A minibinder against Hsp20 from Bacillota

The surface our binder covers on the heat shock protein Hsp20 has two parts: the N-terminal tail with the helical stretch that follows it, and a patch of strands and loops farther along the chain. The binder has 69 residues and three helices. All structures and binding effects here are computed, with none measured.

The target: MLSLTSWNPYGEFARMAEEQRHMRFPDSPFLDMKGQPYDRMPGPTVDIHETEKEVLVSAEIPGANPDELDITVDDMQITISGEIKRRADRERDGYRMVERRYGRFSRTVPLPVEVKPDEAWADYHHGVLEVRINKVENGRIRSRKLKVNTQQH

The starting design: SNYYYGGMPKEEFQRMFEKLYSEYLKNRGKFKSKKEIFKEFFQFARENGLTEDQLLFLVVRLVQELRKQ

Predicted structure:
Amino acid sequence: MLSLTSWNPYGEFARMAEEQRHMRFPDSPFLDMKGQPYDRMPGPTVDIHETEKEVLVSAEIPGANPDELDITVDDMQITISGEIKRRADRERDGYRMVERRYGRFSRTVPLPVEVKPDEAWADYHHGVLEVRINKVENGRIRSRKLKVNTQQH
Amino acid sequence: SNYYYGGMPKEEFQRMFEKLYSEYLKNRGKFKSKKEIFKEFFQFARENGLTEDQLLFLVVRLVQELRKQ
Repeated sequence: MLSLTSWNPYGEFARMAEEQRHMRFPDSPFLDMKGQPYDRMPGPTVDIHETEKEVLVSAEIPGANPDELDITVDDMQITISGEIKRRADRERDGYRMVERRYGRFSRTVPLPVEVKPDEAWADYHHGVLEVRINKVENGRIRSRKLKVNTQQH
Repeated sequence: SNYYYGGMPKEEFQRMFEKLYSEYLKNRGKFKSKKEIFKEFFQFARENGLTEDQLLFLVVRLVQELRKQ
């Protein structure tokens, strides 16, 4: 019996999801829940890294104005929203090829552990948004309480 | 309160999670690899009209729940 408890679902999921996207069928159920296929208008791509004390989220958002990014951290998820705007000084009928993605985006991803939303920091540099969020460190506190209980006879 | 999680109301997420968890437990002795498990998870998403992100939320929750045991 395979055990999932040692699993990193984020890494394996990303790889398996990419394999599923190569099977772009018109009747995919993924289209009905969000109104868009994942590969047409994804929100930003993200990495999630977990340390002992923090969760680190890196999101690729090239061309964003950091003052217009909206980052909402909840206890178990993070939402990154914003808008990539076309240049206002360019005539629309002058475009010959348009491959950049423009418009509003919003993406919500699960965090691997519970975090403290009030202890979060965000930087944007070189088109990458980096968010650092402190974890709820209940495990160490609970371990210390267990040690105290073992001193009773 | 009505908290949203994974792009759906919390109650809907919980129902969907319980369905996934039940199906996983029913079939766990049959899986021969992690890849086979993921194929079943993606099939679950297709059958229930879930996005990839919604499935990710459910799978993360599943792993967390299993680690509690």

Each mutant is made from the running best, initially the starting design, and compared with it.

We begin with Leu56Phe in the binder's third helix, where leucine touches the target's Tyr10, Phe13 and Pro110. Predicted binding is about the same. The ring keeps those partners and adds Pro9, so there seems to be room for it, but no reward.

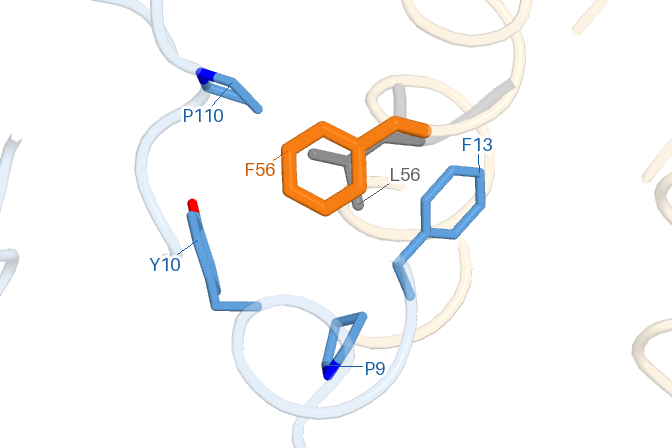
Leu56Phe beside the target's Pro9, Tyr10, Phe13 and Pro110, with the old side chain gray, the new one orange and the target blue. In every panel, a dashed line is a polar contact in that particular model; the text counts only contacts that most of the models share.

In the same helix, Asp53Glu lengthens a side chain that forms a salt bridge with the target's Arg107. The prediction hardly moves. Glutamate loses the bridge and only grazes Thr108, suggesting that this charge pair contributes little.

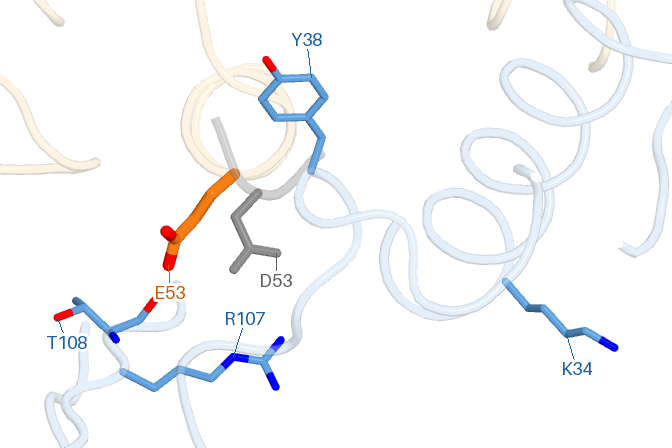
Asp53Glu with the target's Arg107 and Thr108.

Thr51Ile changes a loop residue just before the third helix, in faint contact with the target's Phe30 and Met33. Predicted binding is far weaker, and the binder cannot be placed reliably. Such faint contacts don't explain this; perhaps threonine's hydroxyl caps the start of the helix.

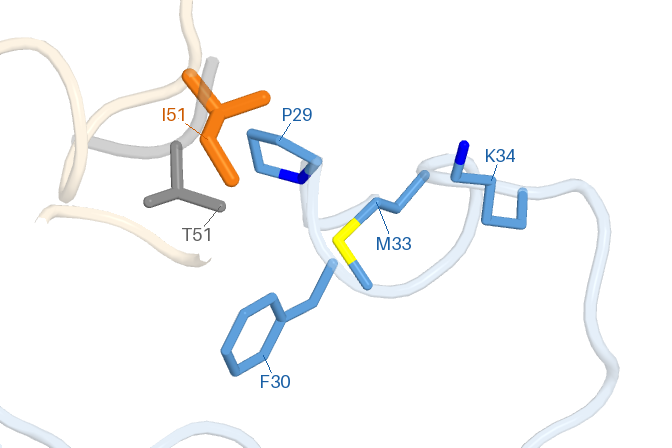
Thr51Ile near the target's Pro29, Phe30, Met33 and Lys34.

Next come Ser33Asn and Gly49Tyr, in binder loops that brush the target's Leu2 and Pro29, respectively. The pair comes out level in the prediction. Asparagine finds no lasting partner, while tyrosine rests against the target's Lys34. Both positions look peripheral.

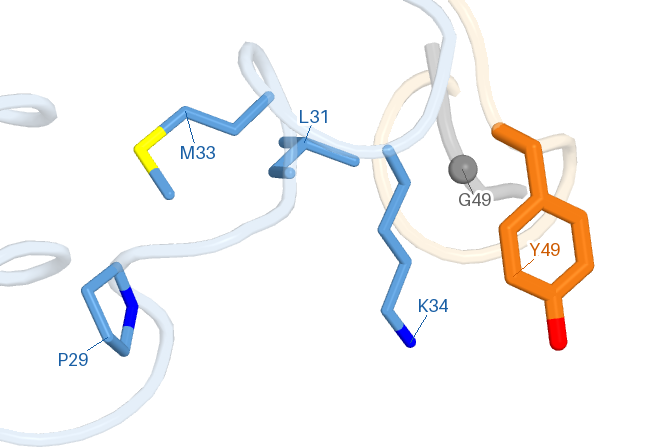
Gly49Tyr with the target's Pro29, Leu31, Met33 and Lys34.

Phe42Thr and Arg46Asp lie in the binder's second helix. The phenylalanine covers the target's Phe13, Met16, Ala17, Gln20 and Phe30, and the arginine meets Pro29. Predicted binding is essentially unchanged. Threonine only skims Gln20 and aspartate holds no contact, so even a broad footprint can apparently be dispensable.

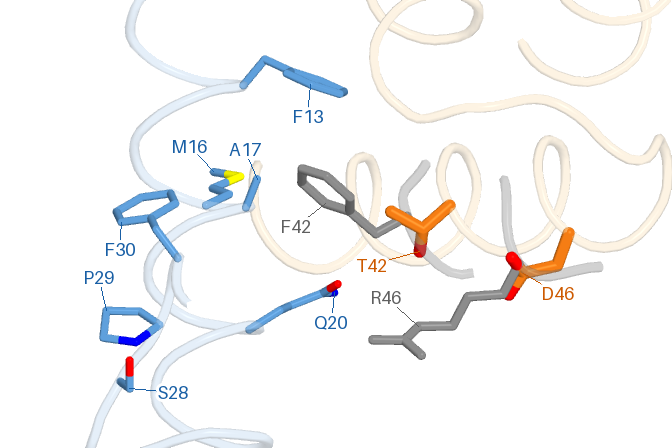
Phe42Thr and Arg46Asp opposite the target's Phe13, Met16, Gln20, Pro29 and Phe30.

Earlier in that helix we have Lys34His and Phe38Leu. Lysine leans on the target's Trp7, and phenylalanine on Trp7, Glu12, Phe13 and Met16. This mutant comes out ahead in the prediction and becomes the running best. Histidine keeps Trp7, adds Leu2 and hydrogen-bonds to the backbone of Ser3, while leucine retains all four partners. A better hold on the tail or an easier hydrophobic fit could be responsible; we cannot separate the two.

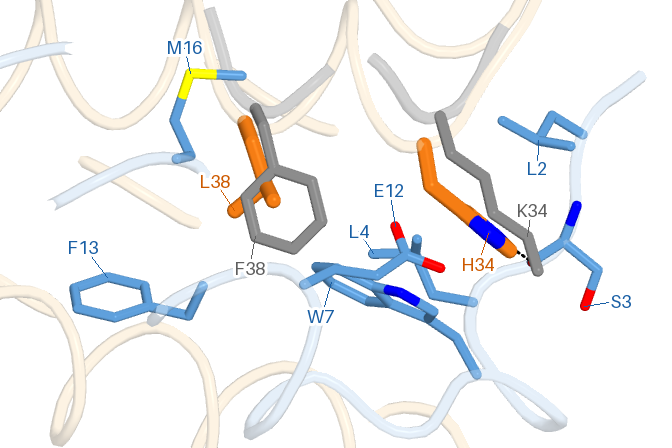
Lys34His and Phe38Leu with the target's Leu2, Ser3, Trp7, Glu12, Phe13 and Met16.

Leu56Tyr replaces a leucine that now sits against the target's Phe13 and Pro110. Predicted binding is weaker. Tyrosine keeps both and reaches Tyr10, but since phenylalanine was tolerated earlier, the likely cost is a hydroxyl in nonpolar surroundings.

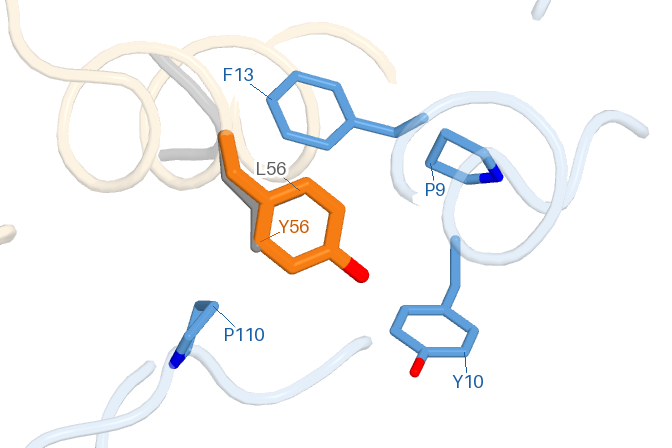
Leu56Tyr among the target's Pro9, Tyr10, Phe13 and Pro110.

Tyr5His and Leu56Val change an early binder loop residue touching the target's Met76 and Gln77, along with the leucine against Phe13 and Pro110. The mutant falls far behind in the prediction, with no dependable bound arrangement. Both side chains shrink, and either might leave a gap.

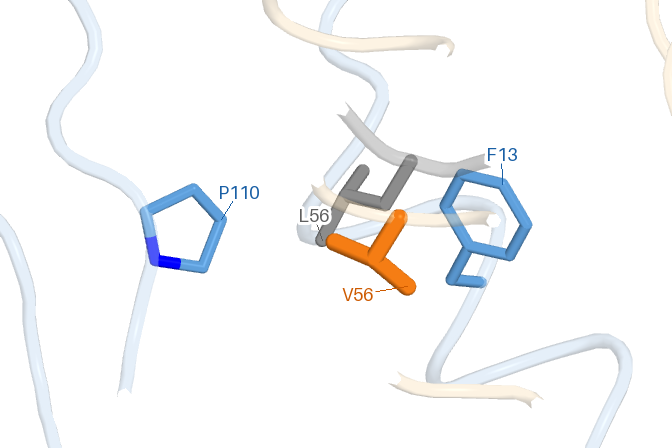
Leu56Val with the target's Phe13 and Pro110.

Leu56Arg puts a charge where leucine meets the target's Phe13 and Pro110. Predicted binding is much weaker, and the placement is uncertain. Burying a charge is costly, and the target's nearby Arg107 may repel it too.

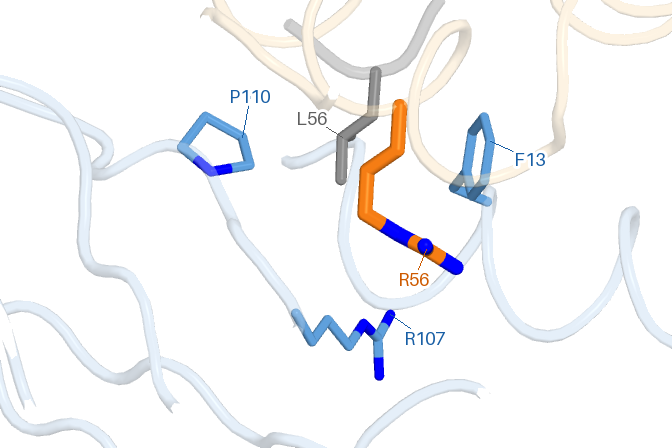
Leu56Arg near the target's Phe13, Arg107 and Pro110.

Phe42Lys replaces the second-helix ring lying over the target's Phe13, Met16, Ala17 and Gln20. The prediction stays about where it was. Lysine keeps only Met16, which again suggests that the ring is optional.

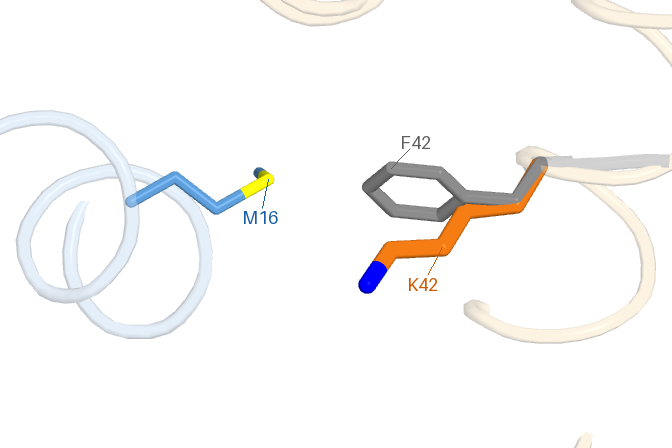
Phe42Lys beside the target's Met16, with the old binder superimposed on the new pose.

Now Leu56Phe is paired with Phe57Asn. The leucine contacts the target's Phe13 and Pro110, and its neighbor spans Gln77, Thr108, Val109 and Pro110. Together they come out behind in the prediction. The new ring adds Tyr10; asparagine keeps Pro110 and hydrogen-bonds to the backbone of Thr108. Lost nonpolar contact at 57 is a plausible cause, though Leu56Phe has been tested alone only in the starting design.

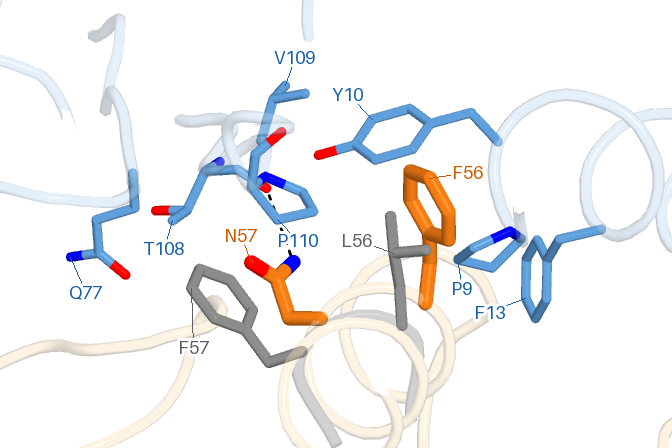
Leu56Phe and Phe57Asn with the target's Tyr10, Phe13, Gln77, Thr108, Val109 and Pro110.

Phe57Tyr adds a hydroxyl to the ring facing the target's Gln77, Thr108, Val109 and Pro110. The result is weaker predicted binding. Only Pro110 stays in contact, as though the longer, more polar side chain cannot settle against the strands.

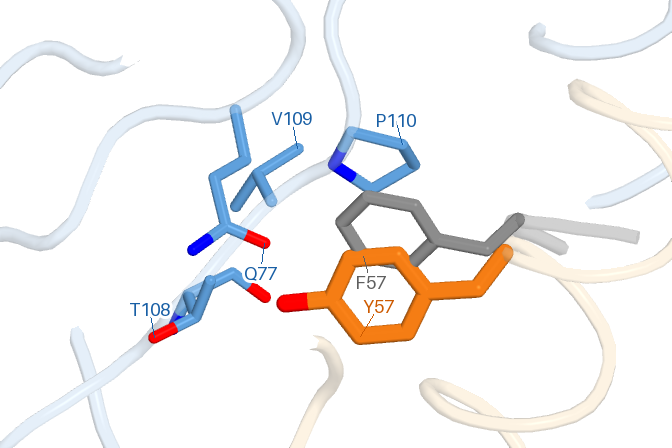
Phe57Tyr facing the target's Gln77, Thr108, Val109 and Pro110.

Another mutant combines Leu56Phe, at the target's Phe13 and Pro110, with Arg67Gln. This third-helix arginine touches the target's Thr5 and hydrogen-bonds to the backbones of Thr5 and Trp7. In the prediction, the combination comes out behind. Phenylalanine adds Pro9 and Tyr10, while glutamine holds Thr5 but loses the bond to Trp7. That loss may matter, although the ring could share the cost.

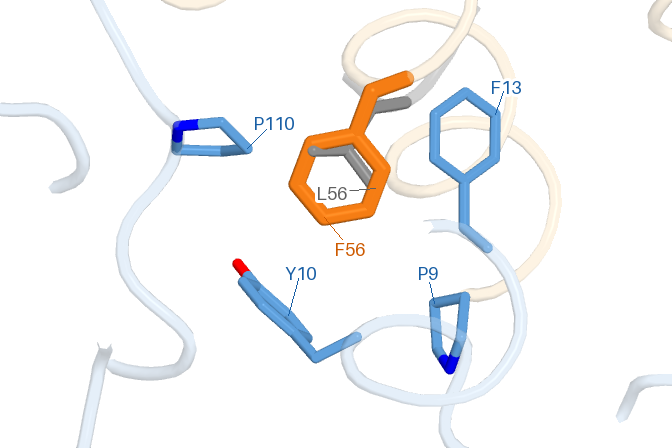
Leu56Phe amid the target's Pro9, Tyr10, Phe13 and Pro110.

Phe57Ile puts a branched side chain in place of the ring over the target's Gln77, Thr108, Val109 and Pro110. Predicted binding is stronger, and we carry this change forward. Isoleucine touches just Thr108 and Pro110. Taken with asparagine and tyrosine, this suggests that a compact, nonpolar fit counts for more than reach.

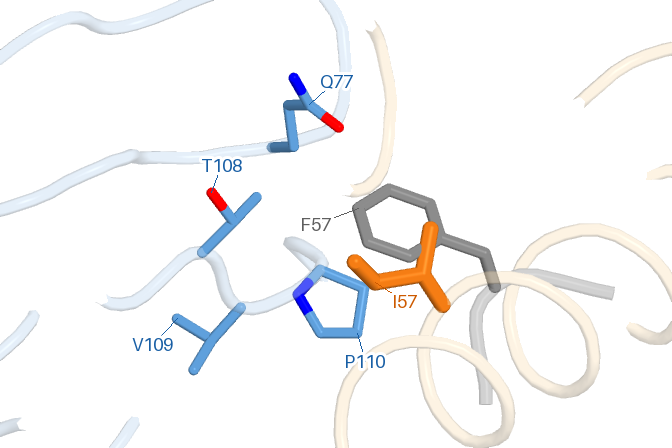
Phe57Ile with the target's Gln77, Thr108, Val109 and Pro110.

Leu38Val shortens the second-helix residue nestled among the target's Trp7, Glu12, Phe13 and Met16. It comes out far behind in the prediction. Valine no longer reaches Phe13, which both leucine and phenylalanine did. Its branching next to the backbone may also suit the helix poorly.

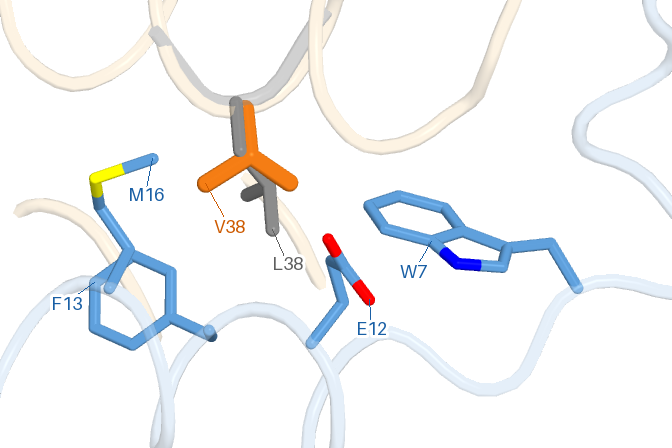
Leu38Val among the target's Trp7, Glu12, Phe13 and Met16.

Gln64Arg and Leu66Met sit late in the binder's third helix. Glutamine touches the target's Met76 and hydrogen-bonds to the backbone of Pro112, while leucine meets Leu4. Predicted binding is stronger, making this the running best. Arginine hydrogen-bonds to the backbones of Asp75 and Leu111 and lies along Met76, Pro112 and Val113; methionine keeps Leu4. Arginine's reach and multiple donors suit loop carbonyls and may explain the gain, but neither change is tested alone.

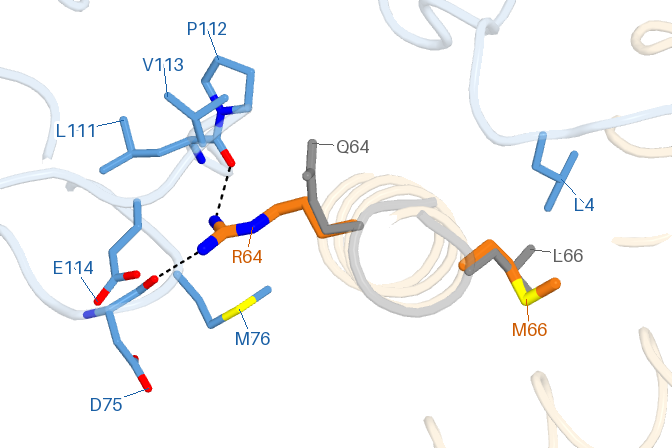
Gln64Arg and Leu66Met with the target's Leu4, Asp75, Met76, Leu111, Pro112 and Val113.

Leu38Ile comes with Val59Gln. The leucine contacts the target's Trp7, Glu12, Phe13 and Met16, and the valine, in the third helix, also meets Trp7. Predicted binding is far weaker, and no trustworthy pose emerges. Isoleucine branches early, as valine does, and glutamine brings polarity to a hydrophobic contact, so either could be responsible.

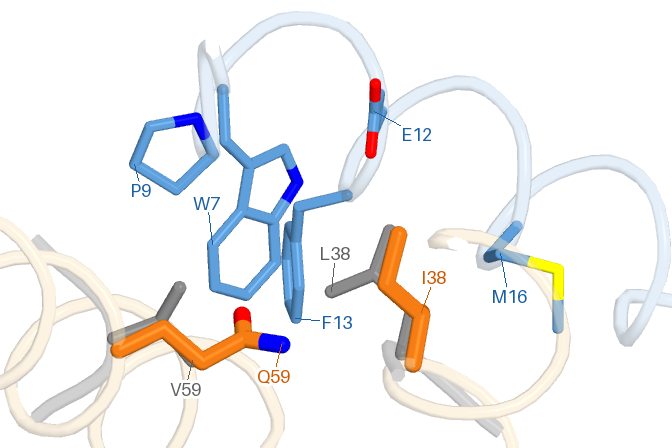
Leu38Ile and Val59Gln around the target's Trp7, Pro9, Glu12, Phe13 and Met16.

The best design overall carries Lys34His, Phe38Leu, Phe57Ile, Gln64Arg and Leu66Met. Its modelled interface is confident, and its predicted binding is far stronger than the starting design's.

The final design: SNYYYGGMPKEEFQRMFEKLYSEYLKNRGKFKSHKEILKEFFQFARENGLTEDQLLILVVRLVREMRKQ

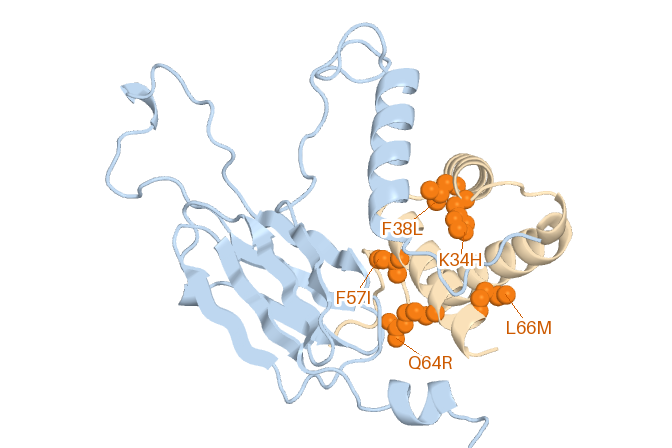
The final complex, with the target pale blue, the binder pale orange and the changed side chains as orange spheres.

So what does this target want? The predictions favor a hydrophobic center: leucine at binder position 38 against the target's Trp7, Phe13 and Met16, leucine or possibly phenylalanine at 56 between Phe13 and Pro110, and isoleucine at 57 against Thr108 and Pro110. Around it, they favor side chains that hydrogen-bond to the target's backbone, namely the binder's His34, Arg64 and Arg67, though the evidence for each comes from paired changes. Binder positions 42 and 53 appear forgiving, as do 33, 46 and 49 in the pairs tried. The predictions argue against valine at 38, a hydroxyl or positive charge at 56, polar groups at 57, and isoleucine in place of the binder's Thr51.